Mutating a nanobody against an Activator of Hsp90 ATPase homologue 1/2-like protein

The target was the Activator of Hsp90 ATPase homologue 1/2-like C-terminal domain-containing protein from the Bacteroidota/Chlorobiota group.

Target sequence: MTSEIISATPDREIVTTRIINETRDLVYSAWSDPDHLKNWWGPKGFTNTFHEFDLRPGGKWSFIMHGPEKGNYPNECEFTKVEKPSLIAWKRFSKPLFQVAVTFDEVSENSTKVVFKMIFDTAEECEKLKPFVVDKNEENFDKLEIELSKMK

Starting nanobody, numbered sequentially along the chain: QVQLQESGGGLVQAGGSLRLSCAASGRTSSFFAMGWFRQAPGKEREFVAAVDSSGDDTYYADSVKGRFTISRDNAKNTVFLQMNSLKPEDTAVYYCAGIDWFLSDDPASSTFYWGKGTQVTVSS

Backbone model:
């Protein structure tokens, strides 16, 4: 994994954007509170067991994703930037290797623009994963919106 | 050792149909997804279709939507690609792929597992 970054060239990035009709503080808390994050993280049909979630630069995020089939997928990450309530970034140590930057911007008092950016070391790896990632990221955002509806 | 074996390729006239199959062996767990990529001479390998482990979520390249159908038999760890209304531009080597994009940092694991490919040739 290369140096810690929050942006790269477009051919190395997969970007998913959604405008969510909730306050930025609420949307940020769905990402920053592990009791919420574990409920919605991952594509449709996936659940999580978190072992470690230390939300600070250099903090560990260690968890197992449980797929709808028999697969259990250990994930090992390290947070690189945490700027409440506008930015969370991390890098993965489990495959596939990539870095993530998610930003939270107020569009209005009750509306938040979330930009979820996956950053790959090479354009080749990015292109091979893109067909699977785009729709799965949209599914993940759908789960986020469901979680947010329960948090109010 | 994981192996992917394609079958069903061949020569067919434009407008015809072919059914590809791919069987995975050498592992007990299902792949997160299975699918097909293709490579025409002088071009890069491109995505064709995939199906997740449930068999319910399918993905297609725009160029094949409505003509190709992917399905999966998880009991046999096998994926099928029904290719209808074939065009000369579908001519390529078709590669089966097993996809585990949530893998651990185990050095023996891989995100993609590839078959050796099967030739599909569509004549006009």
């Amino acid at each position: 994994m290369t140096s810690e970054i929050i942006s790269a060239t477009p051919d190395r990035e997969i970007v998913t954007t959604r405008i969510i009709n909730e306050t930025r503080d609420l949307v940020y808390s769905a990402w920053s509170d592990p009791d919420h994050l574990k409920n919605w993280w991952g594509p449709k049909g996936f659940t999580n067991t978190f072992h470690e979630f230390d939300l600070r630069p250099g903090g560990k995020w260690s968890f197992i994703m449980h797929g709808p089939e028999k697969g259990n997928y250990p994930n090992e990450c390290e947070f690189t930037k945490v700027e409440k309530p506008s930015l969370i970034a991390w890098k993965r140590f489990s495959k596939p290797l990539f870095q993530v930057a998610v930003t939270f911007d107020e569009v209005s008092e009750n509306s938040t623009k979330v930009v979820f950016k996956m950053i790959f070391d090479t354009a080749e790896e990015c292109e091979k994963l893109k067909p699977f990632v785009v729709d799965k990221n949209e599914e993940n955002f759908d789960k986020l919106e469901i979680e947010l509806s329960k948090m109010k | 050792q994981v192996q992917l074996q394609e079958s069903g390729g061949g020569l067919v006239q434009a407008g015809g149909s072919l059914r590809l199959s791919c069987a995975a062996s050498g592992r007990t767990s299902s792949f997160f997804a299975m699918g097909w990529f293709r490579q025409a001479p002088g071009k890069e390998r491109e995505f064709v279709a995939a199906v997740d482990s449930s068999g319910d979520d399918t993905y297609y390249a725009d160029s094949v939507k409505g003509r190709f159908t992917i399905s999966r038999d998880n009991a046999k760890n096998t994926v099928f690609l029904q290719m209808n209304s074939l065009k000369p531009e579908d001519t390529a080597v078709y590669y089966c792929a097993g996809i585990d994009w949530f893998l651990s940092d185990d050095p023996a694991s891989s995100t993609f597992y590839w078959g050796k490919g099967t030739q599909v040739t569509v004549s006009s």

Every structure and outcome here was predicted, and none rests on a binding measurement.

The first mutant combined F32I, S104L and D105S, and it ranked worse than the starting design. The binder's Phe32, in CDR1, had rested against the target's Phe46 and Lys136. In CDR3, Ser104 had met the target's Pro74, and Asp105 had grazed Ser94. The mutant could not be placed reliably, so its contacts offered no explanation, and the mutations were dropped.

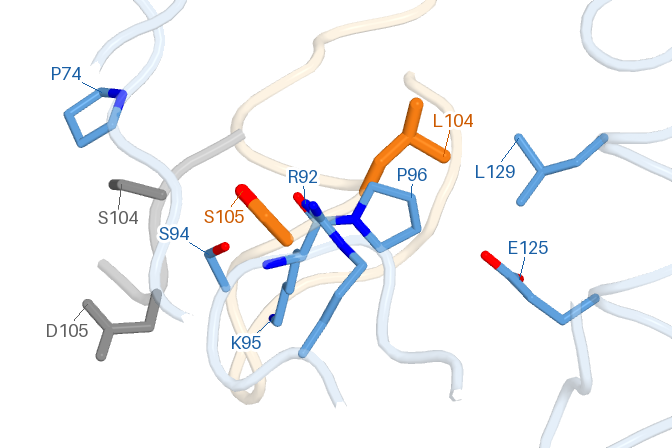
S104L and D105S near the target's Pro74, Ser94 and Lys95, with the mutant laid onto the earlier pose, old side chains in gray, new ones in orange and target residues in blue. Each close-up shows one of several predicted models, with close polar atoms joined by dashes; the text goes by what most predictions agree on, which may be fewer bonds.

With F32L, Y59R and F112Y, the nanobody was predicted to bind more weakly. Besides Phe32, this replaced Tyr59 in CDR2, which had hydrogen-bonded to the target's Lys136, and Phe112 in CDR3, which had leaned on the target's Lys128, Leu129 and Phe132. No trustworthy binding arrangement emerged, and no single mutation could be blamed.

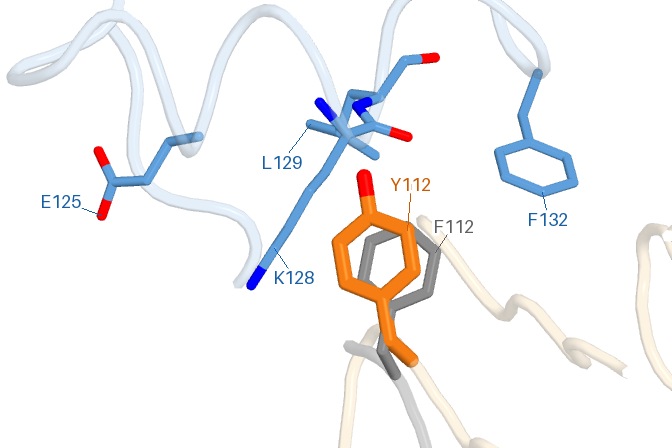
F112Y beside the target's Lys128, Leu129 and Phe132.

D57Y, D105S and T111V together were expected to hurt. The binder's Asp57, in CDR2, had formed a salt bridge with the target's Lys136 while sitting near the like-charged Glu139. Tyrosine would remove both attraction and repulsion. Asp105 and Thr111 had made only glancing contacts. The mutant's position was uncertain, and the starting design was kept.

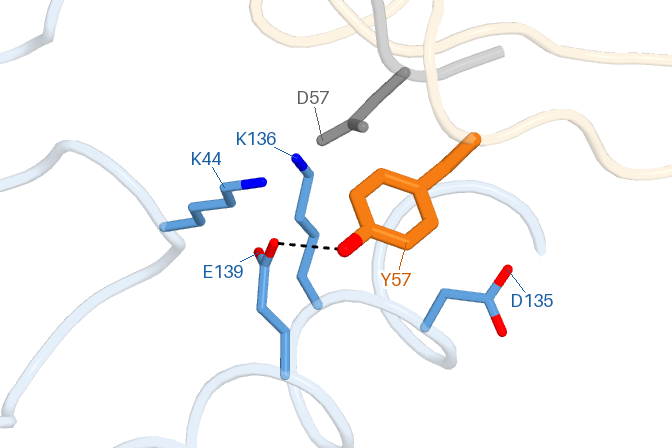
D57Y near the target's Asp135, Lys136 and Glu139.

S54I, in CDR2, was predicted to bind more tightly. Serine had made no consistent contact, whereas isoleucine settled against the target's Phe46 and Pro68. Burying more nonpolar surface probably outweighed the contacts lost by the binder's Phe32, Ser53 and Tyr59. This became the best design so far.

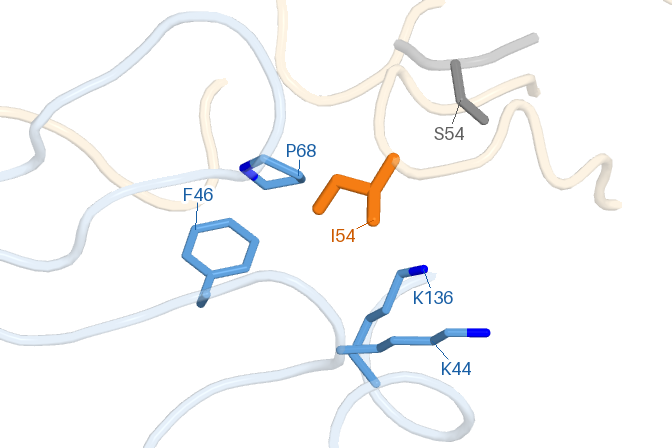
S54I beside the target's Phe46 and Pro68, with the earlier binder laid onto the mutant's pose.

D105P ranked about the same as the best design so far. Proline sat more snugly than aspartate against the target's Ser94, and neighbouring binder residues traded contacts. The position apparently tolerated losing its charge and stiffening its backbone, but the mutation was not kept.

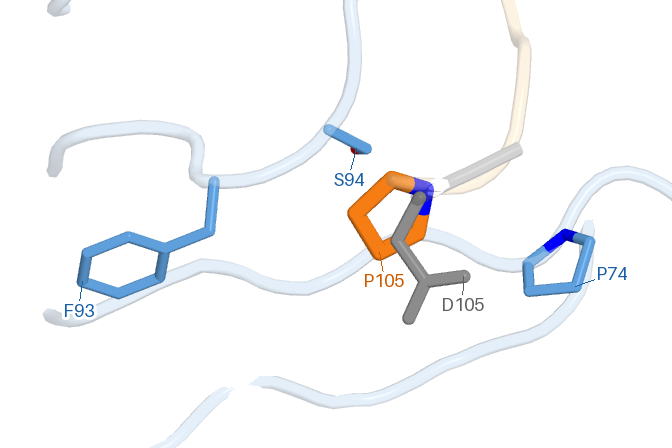
D105P near the target's Pro74, Phe93 and Ser94.

A mutant carrying S53W, S109L and T111V ranked far worse. The binder's Ser53 had brushed the target's Glu69, Ser109 had made a backbone hydrogen bond to Lys95, and Thr111 had lain against Leu129. Bulkier or less polar side chains may have disturbed these sites, but without a dependable model of the complex the cause remained unknown.

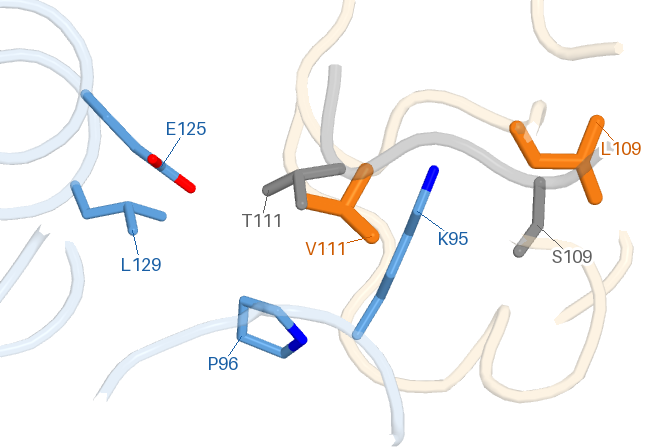
S109L and T111V near the target's Lys95, Pro96 and Leu129.

D52E, D57K and S104T were together predicted to bind better. In CDR2, the longer Glu52 kept the salt bridge to the target's Lys136, although it came close to the like-charged Asp135. Lys57 gave up the old bridge to Lys136 and the repulsion from Glu139, pairing with Asp135 instead, to which the binder's Tyr59 now hydrogen-bonded. Thr104 made no lasting contact. Giving each of these adjacent target charges an opposite partner was a plausible source of the gain, though no mutation was tested alone. All three were carried forward.

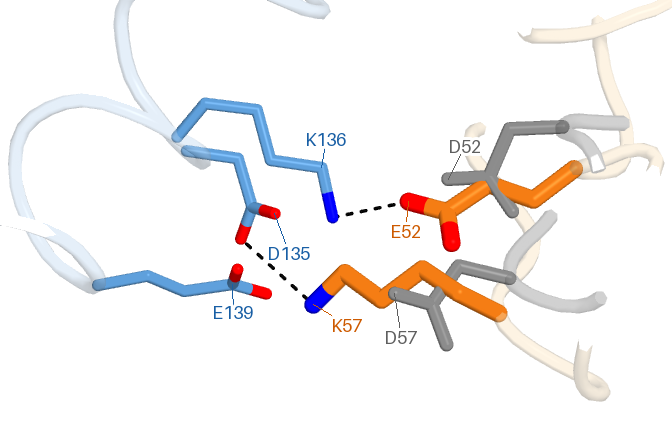
D57K and D52E facing the target's Asp135, Lys136 and Glu139.

The combination of I99V, W101L and S110E, all in CDR3, was expected to help. Valine preserved the contact with the target's Phe132. Trp101 had spanned the target's Pro96, Phe132, Val133 and Lys136, while leucine touched only Phe132. Glu110 formed a salt bridge with the target's Lys95, where serine had contributed nothing steady. Either the charge pair or an easier fit for the smaller side chains could have been responsible. This mutant became the best design so far.

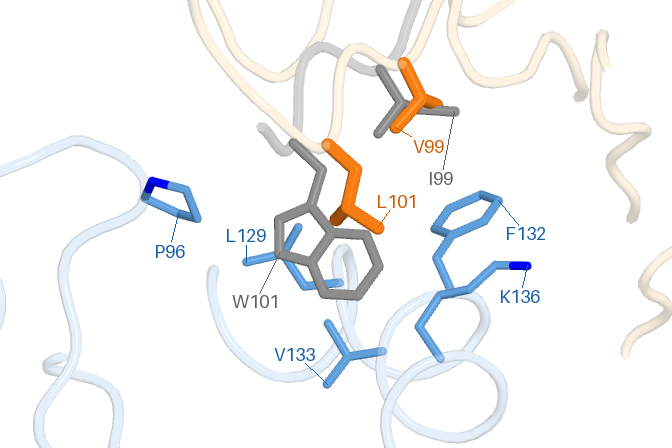
W101L and I99V near the target's Pro96, Phe132, Val133 and Lys136.

For F32G, F102G and L103M, the prediction was much weaker binding. The binder's Phe32 had lain against the target's Phe132 and Lys136, and Phe102, in CDR3, had nestled among Pro43, Phe46, Met65 and Tyr73. The glycines surrendered nearly all of this. Met103 reached beyond the target's Lys95 to Asn75, Arg92 and Pro96, but that apparently could not make up for the missing rings.

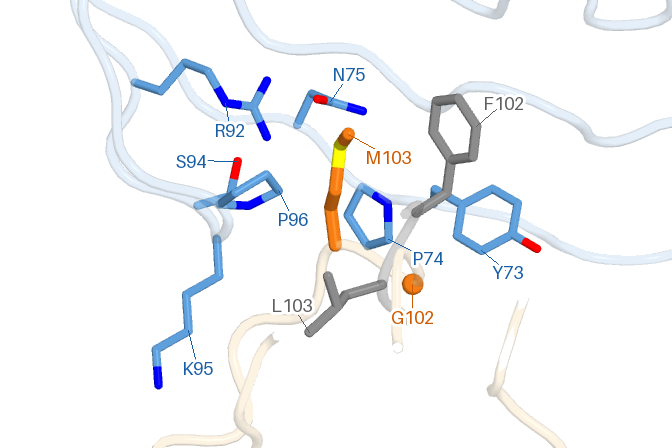
L103M and F102G near the target's Tyr73, Asn75, Arg92, Lys95 and Pro96.

A50L, in CDR2, ranked far worse. Both alanine and leucine touched the target's Phe132, but in the mutant the binder's Tyr59 lost the target's Pro131 and Phe102 lost Phe46. The larger side chain probably crowded Phe132 and shifted the surrounding interface, so alanine stayed.

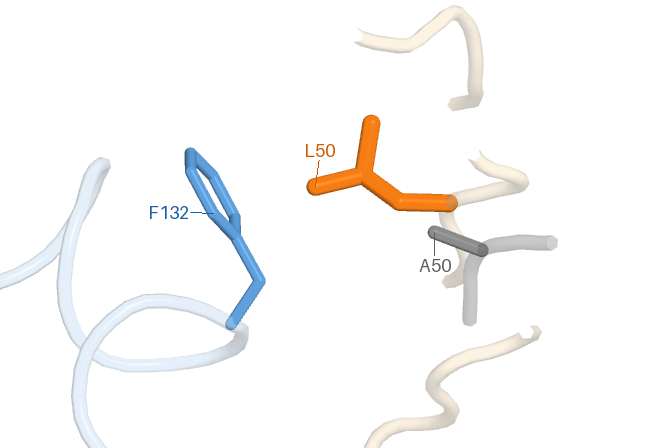
A50L beside the target's Phe132.

F32L, Y59H and L103K were predicted to bind much worse. Leu32 no longer held onto the target. Tyr59 had covered the target's Pro131, Phe132 and Asp135, whereas histidine only skimmed Pro131 and Asp135. Lys103 still lay against the target's Lys95, bringing two positive side chains together. Any of these could have contributed, and none was kept.

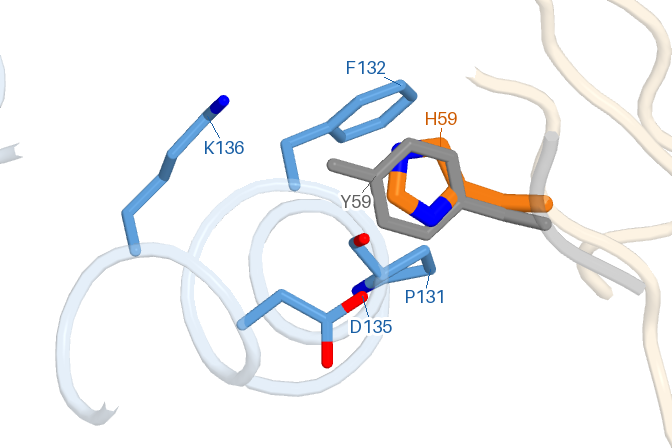
Y59H near the target's Pro131, Phe132, Asp135 and Lys136.

F112H was predicted to bind more tightly. Histidine retained the contacts with the target's Lys128 and Leu129 and added a hydrogen bond to the Lys128 backbone, which a phenylalanine side chain cannot make. The binder's Thr111 also gained contact with the target's Pro96 and Leu129, although Trp114 left Lys128. A compact ring able to donate a hydrogen bond seemed to suit this site, and the mutant became the best design so far.

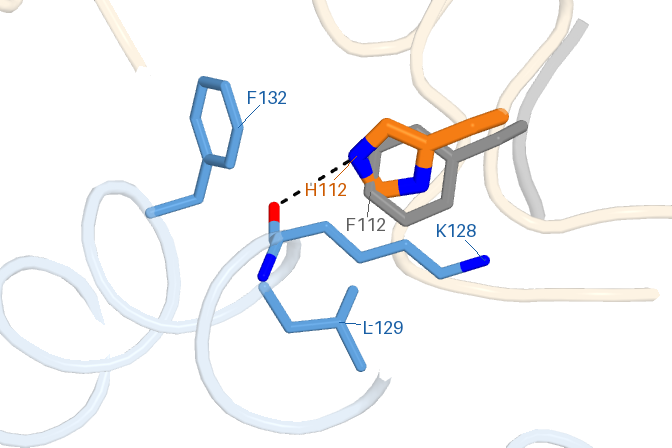
F112H beside the target's Lys128, Leu129 and Phe132.

F102Q was expected to hurt badly. Glutamine kept contact with the target's Tyr73 but lost Pro43, Phe46 and Met65. A flexible polar side chain was probably a poor match for this nonpolar patch. The result agreed with the earlier glycine mutant and isolated the value of the binder's Phe102.

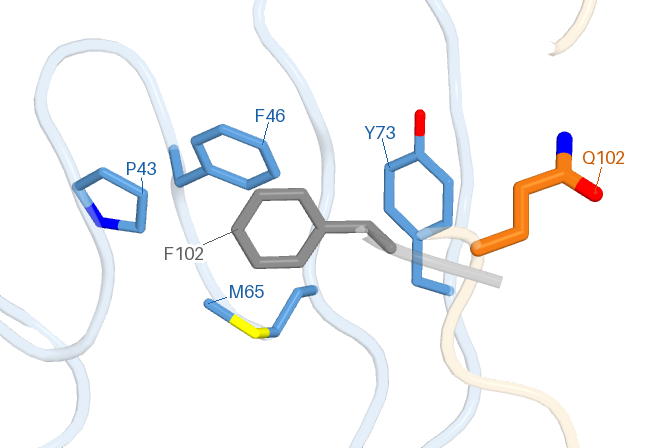
F102Q among the target's Pro43, Phe46, Met65 and Tyr73.

With V99L, the design ranked far worse. Leucine still touched the target's Phe132, but the binder's Leu101 no longer did. Isoleucine and valine, both seen earlier here, branch next to the backbone, while leucine branches farther out, which may have displaced its neighbour. Valine was retained.

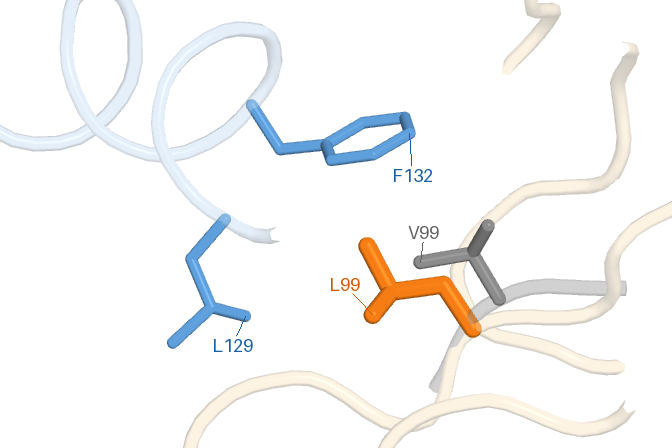
V99L near the target's Leu129 and Phe132.

Y59W was predicted to bind far more weakly. Tryptophan kept the contact with the target's Phe132 and the hydrogen bond to Asp135, but no longer lay against Pro131 or Asp135. Farther away, the binder's Phe102 lost the target's Met65 and Thr111 lost Leu129. The larger ring probably seated the nanobody less well, so tyrosine stayed.

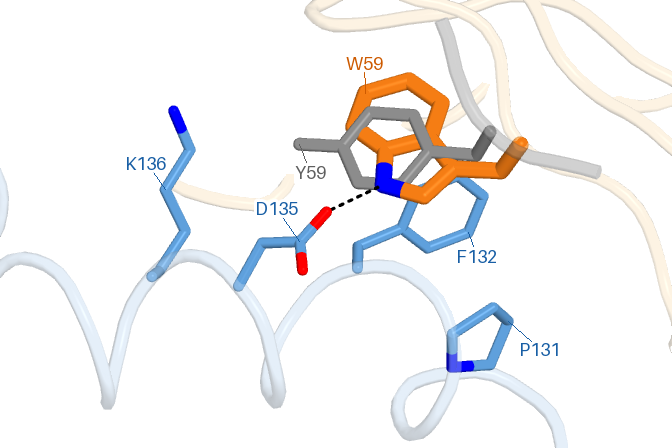
Y59W beside the target's Pro131, Phe132, Asp135 and Lys136.

The best design overall carried D52E, S54I, D57K, I99V, W101L, S104T, S110E and F112H. It ranked far better than the start, and its interface was predicted with confidence.

Final sequence: QVQLQESGGGLVQAGGSLRLSCAASGRTSSFFAMGWFRQAPGKEREFVAAVESIGDKTYYADSVKGRFTISRDNAKNTVFLQMNSLKPEDTAVYYCAGVDLFLTDDPASETHYWGKGTQVTVSS

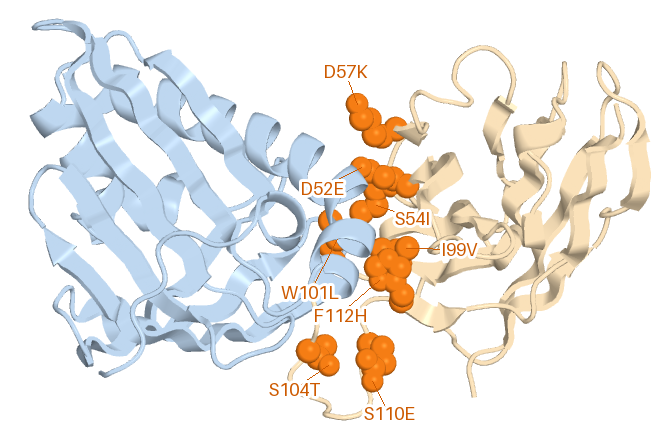
The whole final complex, with the target in pale blue, the binder in pale orange and side chains that differ from the start as orange spheres.

The predictions favored a binder that surrounded the target's helical Phe132 with closely fitted nonpolar side chains: Phe32, a small Ala50, a branched Val99 and Leu101. Tyr59 completed this group, covering the target's Pro131 and hydrogen-bonding to Asp135. The target's patch of Pro43, Phe46, Met65 and Tyr73 called for a large nonpolar ring, supplied by the binder's Phe102. Isoleucine was preferred to serine at binder position 54, although its partner had shifted to the target's Glu69 by the end.

The favored polar contacts were an acid at binder position 52 for the target's Lys136, a base at 57 for Asp135, and histidine at 112 for the Lys128 backbone. Support for Glu110 was weaker, since its salt bridge was absent from the final model. The changes predicted to be most clearly worth avoiding were leucine at 50 or 99, tryptophan at 59, and loss of the ring at 102.